The target is the putative major allergen Pru ar from Euphorbiaceae.

Target sequence: MGVLTFEKEIKTAVPQATMFKVFVLESHTLIPKILPNISIEILEGNGGPGSIKKTSFTEGGDTKYIKTKVEALDKDNFTYSYTIIGGEPWSDNIEKVCYEIKILASPDGGSICKSSSKYYPKEGCQLDEEKIKTGAEKAFGMFKAIETHLLTNPDACN

Starting minibinder: QTLRFSEKEEKEMMRKYLKELDDIADRLLKKVEDDEDVLEESIKMMLRQFNDPDFKKYFEDDDDDDDEELYRRAKRAIRRAARALKRRRRRRRQ

The two are predicted to dock like this:
Amino acid sequence: MGVLTFEKEIKTAVPQATMFKVFVLESHTLIPKILPNISIEILEGNGGPGSIKKTSFTEGGDTKYIKTKVEALDKDNFTYSYTIIGGEPWSDNIEKVCYEIKILASPDGGSICKSSSKYYPKEGCQLDEEKIKTGAEKAFGMFKAIETHLLTNPDACN
Amino acid sequence: QTLRFSEKEEKEMMRKYLKELDDIADRLLKKVEDDEDVLEESIKMMLRQFNDPDFKKYFEDDDDDDDEELYRRAKRAIRRAARALKRRRRRRRQ
């Protein structure tokens, strides 16, 4: 009705600590090395809670960005949460999007990445579920490209 | 309200991923066979991925035989790479 939750879970052969390092702790240096069409800038703070990050990505000559605020970061429990506060795939109908990420260790040496996002509509607006799914598909593709690189270059984050 | 990808959507996204893994498995095998530098942990991680029954499920019970064939080809390539790497390690220790 109002808030829309999108959930996904991805099991990977990449170890828990590696996933957290690449996607959370050192994302601003490691992700651009892996995907040269992506840049990540820490606009405010040091990357921990309260920090503002800007992720820019180029697709077909167009450059788009997402601006996020780091809400929480827990290195011991491998959790990370942030709020998307502007940029693409931003919609005039969206007040905010909140992400919660948890990375669990798998018994086989890999990890399980759980993602939950909550889309908060602006008052009187309806969320566009197809646009949300399309954005999630693009995020999944980028996740898989990074995962593929880590599977073939496990020392890339050393 | 909670949204998720449908089973169909997940399988389609995983099909694209499998195509990438098949290409990588072939390249790793060629590098080992040609005595080129390869990260041994890469082959271990790829083998772990293909030994995971949850990963296999995306390509089972599919009416499209191409996905199951691609899965088997990629798995075979990474297994061959692992065996070839074992042989190379034995030669280098001697």

Nothing here is measured experimentally; structures and binding effects alike are computational predictions.

## Mutant 1: L3E

Q: Is L3E bad news for predicted binding?

A: Yes, very bad news, so the starting design remains the incumbent. Binder Leu3 rests against target Leu4, Phe6 and Glu129, while its strand forms backbone hydrogen bonds with target Thr5 and Glu7. The mutant has no reliable pose, plausibly because glutamate brings charge into a greasy site beside another acid.

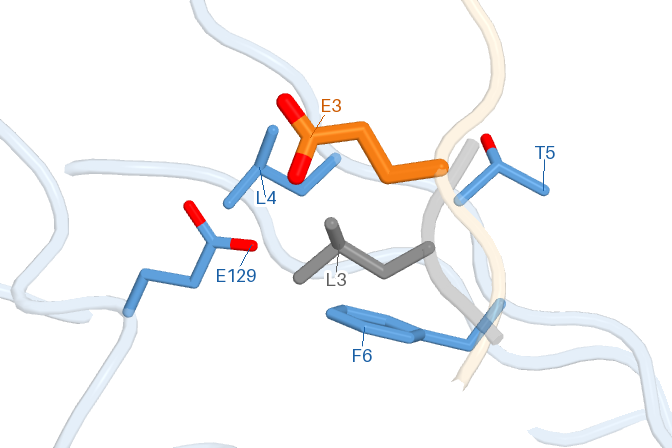
L3E, with the old side chain gray, the new one orange, and target Leu4, Thr5, Phe6 and Glu129 blue. Only one of the repeated predictions is pictured each time, with dashes for its possible hydrogen bonds; the text goes by what most predictions agree on, which may be fewer bonds.

## Mutant 2: F5A, L39I

Q: Should the F5A, L39I mutant bind worse than the incumbent?

A: Yes, it is predicted to bind far worse. The binder's loop residue Phe5 lies against target Phe6, Ala136 and Glu137, and its second-helix Leu39 meets target Asn153, Pro154 and Asp155. The mutant cannot be placed confidently. Losing the ring is a likely cause, but neither swap is isolated.

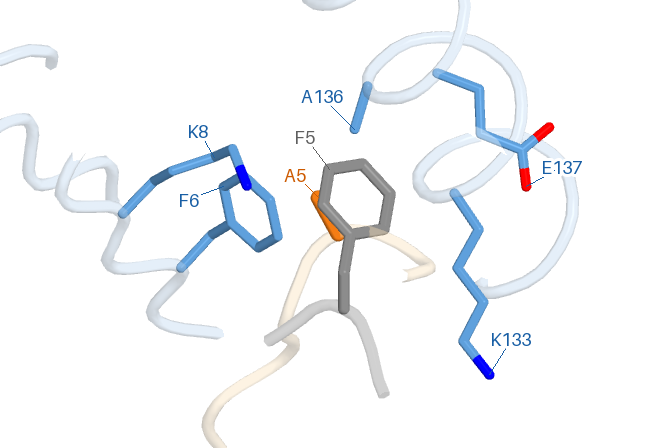
F5A beside target Phe6, Lys133, Ala136 and Glu137.

## Mutant 3: F5Y

Q: What affinity change is expected for F5Y?

A: A large decrease. Tyrosine adds only a hydroxyl to binder Phe5, yet no dependable pose remains. The site between target Phe6 and Ala136 may lack room or a hydrogen-bond partner for it.

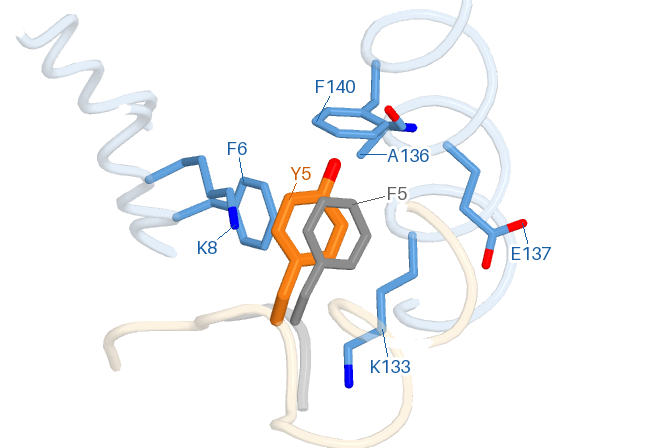
F5Y among target Phe6, Ala136, Glu137 and Phe140.

## Mutant 4: L3F

Q: In what direction, if any, would L3F move binding?

A: Predicted binding stays about level, and the incumbent stands. Phenylalanine keeps leucine's contacts and strand pairing, and also touches target Thr5, Ile132 and Lys133. The site seems to accept a larger hydrophobic group without rewarding it.

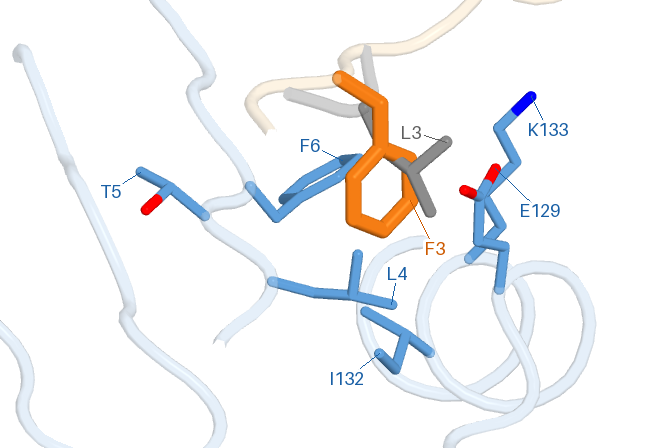
L3F with target Leu4, Phe6, Ile132 and Lys133.

## Mutant 5: L3I, R27E

Q: Could L3I with R27E weaken the interaction?

A: Unlikely; the pair is predicted to strengthen it, and this mutant becomes the incumbent. Binder Ile3 keeps leucine's partners, while binder position 27, in the first helix, has no lasting target contact before or after. Binder Thr2 gains target Thr5, and binder Met45 trades target Pro15 for Ala13. Isoleucine's preference for strands may help, but the credit cannot be divided.

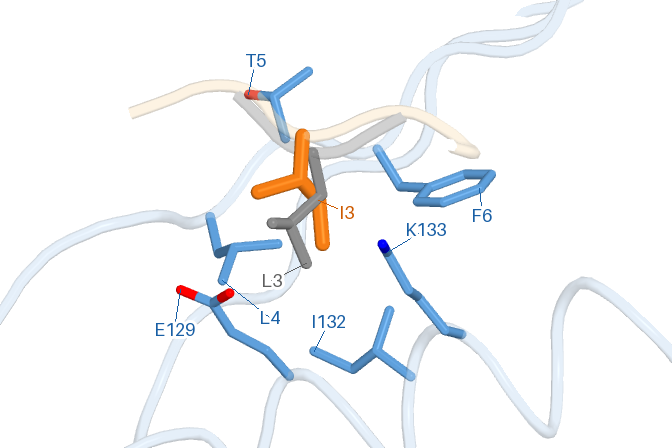
L3I beside target Leu4, Thr5, Phe6 and Glu129.

## Mutant 6: L39Y, M45W

Q: Is L39Y with M45W bad news for binding?

A: Yes, the predicted loss is large. In the incumbent, Met45 nestles among target Ala13, Val14, Leu151 and Pro154; tryptophan only grazes Ala13. Binder Tyr39 keeps target Pro154 but loses Asp155, and binder Glu20 loses its hydrogen bond to target Thr148. Either ring may be too bulky for the second helix to sit closely.

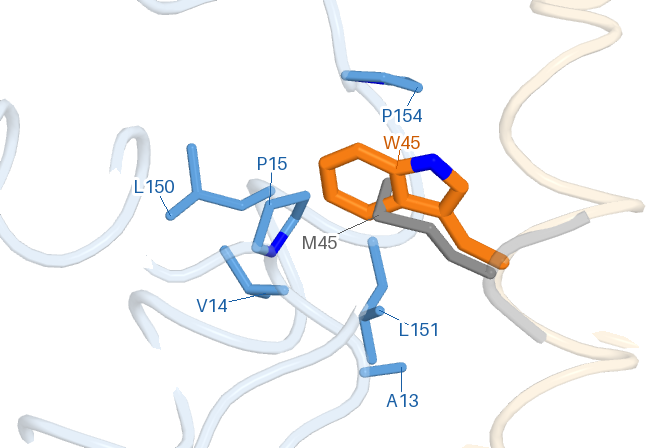
M45W near target Ala13, Val14, Leu151 and Pro154.

## Mutant 7: I24A

Q: Should the I24A mutant bind worse than the incumbent?

A: No, it is predicted to bind better and takes over as incumbent. Binder Ile24 leans on target Thr148 and Thr152, which alanine scarcely reaches. Binder Glu9 and Met13 gain contact with target Lys133 and Glu137 respectively, while the second helix loses some packing. A smaller side chain may let the first helix settle better, though the contacts leave this uncertain.

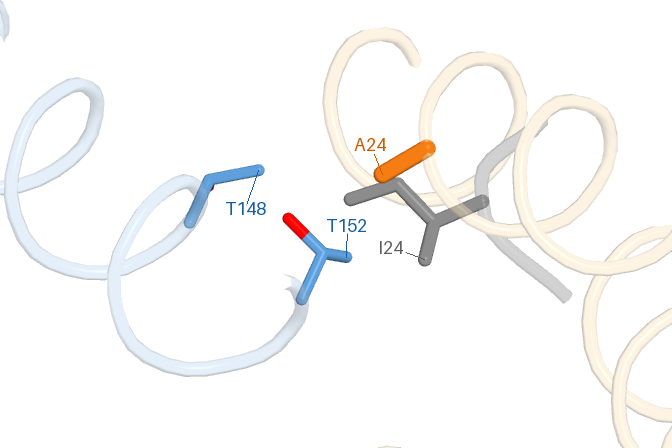
I24A facing target Thr148 and Thr152.

## Mutant 8: E12R, M14N

Q: What affinity change is expected for E12R with M14N?

A: None to speak of, so neither swap is kept. Binder Glu12 has no stable partner, whereas arginine forms a salt bridge with target Glu137. Asparagine gives up binder Met14's faint touch on target Phe140. The swaps could cancel, or both could matter little.

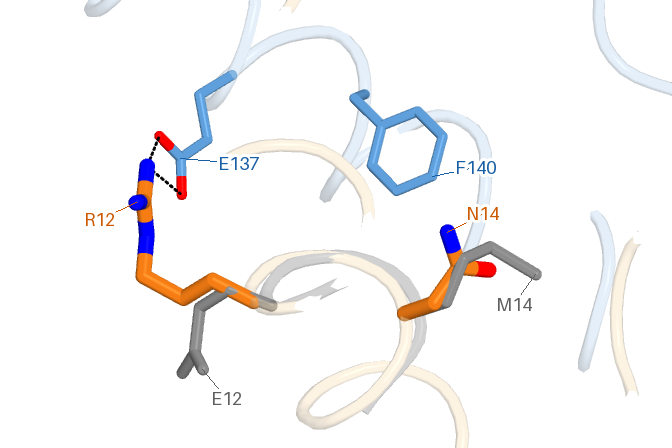
E12R and M14N with target Glu137 and Phe140.

## Mutant 9: M45R, R48K

Q: Which way, if any, would M45R with R48K move binding?

A: Sharply downward, by prediction. Binder position 45 leaves target Leu151 and Pro154 for Ala13 and Pro15. Binder Arg48 hydrogen-bonds to the backbone of target Ala13 and Asp108, while lysine merely rests against Asp108. Lost hydrophobic packing and lost hydrogen bonds could both contribute.

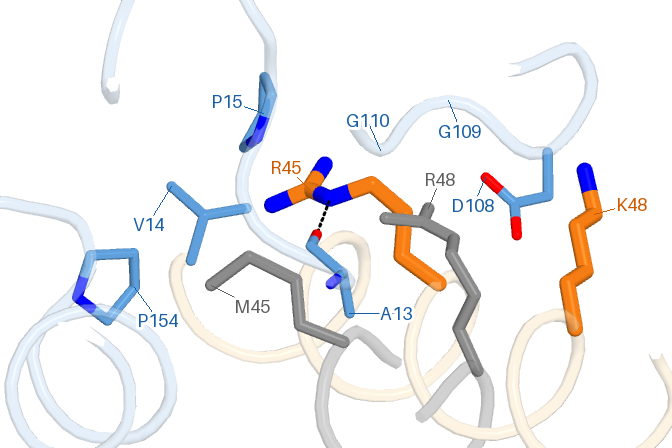
M45R and R48K near target Ala13, Pro15, Asp108 and Pro154.

## Mutant 10: E41R, R48L

Q: Could E41R with R48L weaken the interaction?

A: Unlikely; it is expected to stay similar, and the incumbent holds. Binder Arg41 retains glutamate's contact with target Pro154 and adds a salt bridge to Asp155. Binder Leu48 still touches target Ala13 and Asp108, without arginine's hydrogen bonds. The new bridge may offset that loss.

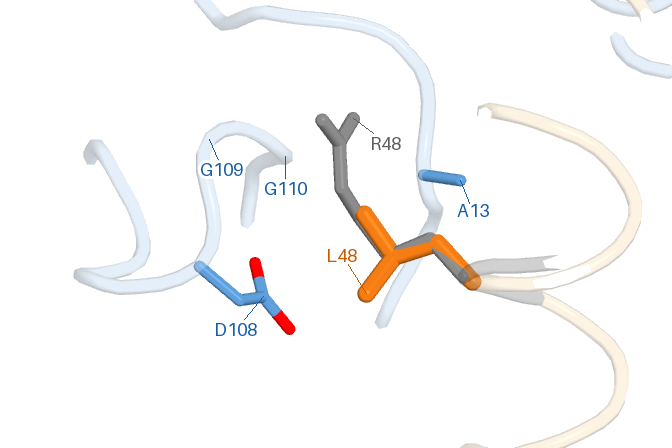
R48L beside target Ala13, Asp108 and Gly109.

## Mutant 11: R4P, L21M

Q: Is R4P with L21M bad news for binding?

A: Yes, computed binding falls steeply. Binder Arg4 forms a salt bridge with target Glu7, and binder Leu21 touches target Thr148. The mutant finds no convincing pose. Proline removes the charge and may distort the neighboring strand pairing, although L21M could share the blame.

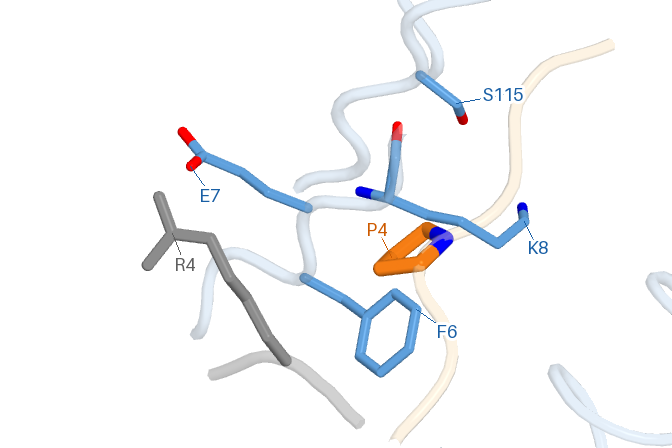
R4P laid onto the incumbent's pose, near target Phe6, Glu7 and Lys8.

## Mutant 12: R48Y

Q: Should the R48Y mutant bind worse than the incumbent?

A: Yes, it is predicted to bind worse. Tyrosine stays against target Ala13 and Asp108 but loses Gly109 and arginine's hydrogen bonds to the backbone. A rigid, neutral ring probably suits these loops less than a flexible, positive hydrogen-bond donor.

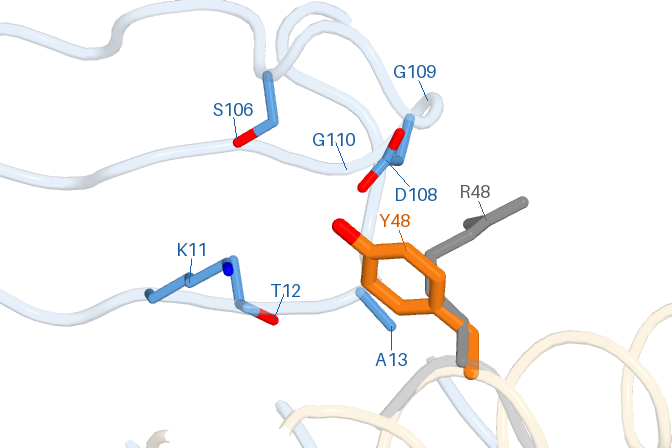
R48Y with target Ala13, Asp108 and Gly109.

## Mutant 13: F5Q, E41D

Q: What affinity change is expected for F5Q with E41D?

A: A large decrease. The incumbent's Phe5 sits among target Phe6, Lys8, Lys133, Ala136 and Glu137, and its Glu41 meets target Pro154. The mutant's placement is uncertain. Polar glutamine likely replaces the ring poorly, consistent with the earlier swaps here, but the shorter Asp41 may also contribute.

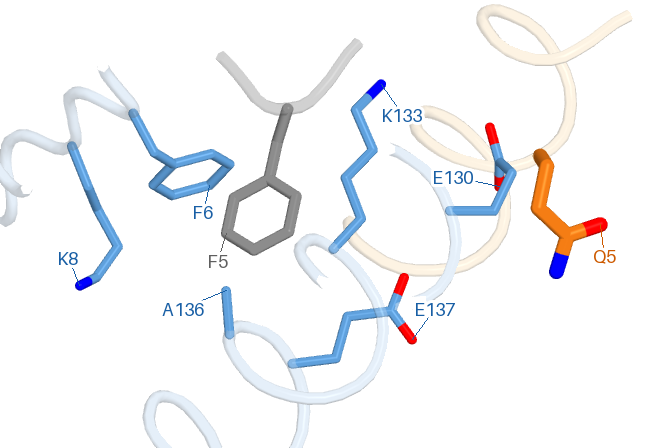
F5Q laid onto the incumbent's pose, among target Phe6, Lys8, Lys133, Ala136 and Glu137.

## Mutant 14: M45R

Q: In what direction, if any, would M45R alone move binding?

A: Far downward, in the prediction. Arginine abandons methionine's partners, target Leu151 and Pro154, for Ala13, Pro15 and a hydrogen bond to the Gly109 backbone. Binder Glu20 and Leu21 also lose target Thr148. The swap does harm even without R48K, suggesting that this patch needs a nonpolar side chain.

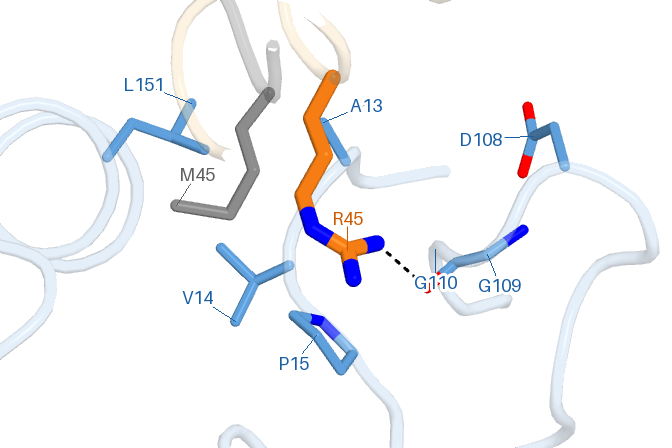
M45R near target Ala13, Pro15, Gly109 and Leu151.

## Mutant 15: E12R

Q: Could E12R alone weaken the interaction?

A: Unlikely; predicted binding stays similar, and the incumbent remains. Binder Arg12 again makes the salt bridge to target Glu137 that glutamate cannot. The pairing may only repay the cost of drawing both charges away from water.

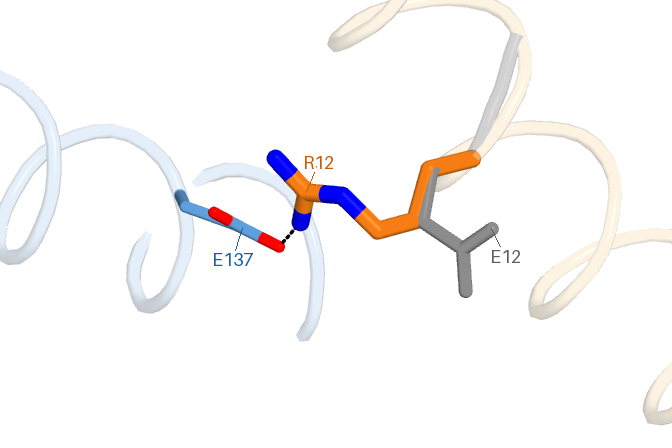
E12R facing target Glu137.

## What this target wants

The best design carries L3I, I24A and R27E, and is predicted to bind far better than the start.

Final sequence: QTIRFSEKEEKEMMRKYLKELDDAADELLKKVEDDEDVLEESIKMMLRQFNDPDFKKYFEDDDDDDDEELYRRAKRAIRRAARALKRRRRRRRQ

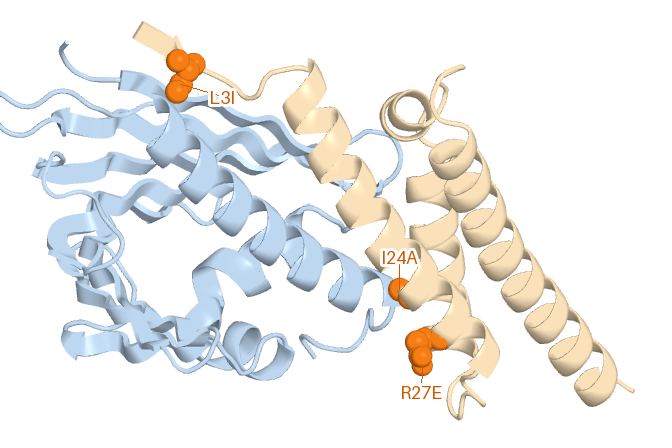
The final complex, with the target pale blue, the binder pale orange, and the L3I, I24A and R27E side chains as orange spheres.

The predictions favor a binder strand paired with target Thr5 and Glu7, carrying a hydrophobic residue at position 3 and followed by Arg4 and Phe5. Every mutant replacing that phenylalanine fares far worse, even with tyrosine.

Along the binder's first helix, they favor small Ala24 opposite target Thr148 and Thr152. Binder Met13 and Tyr17 also meet that target helix, though no swap tests them. On the second helix, they favor flexible, nonpolar Met45 against target Leu151 and Pro154, with binder Arg48 donating hydrogen bonds to the target's loop backbones; leucine at 48 is tolerated alongside E41R.

In the binder, the predictions argue against glutamate at 3, arginine at 45 and tyrosine at 48, and, less certainly because they appear only in paired swaps, proline at 4 and tryptophan at 45. Extra contacts, whether from a ring at 3 or a salt bridge at 12, need not improve predicted binding.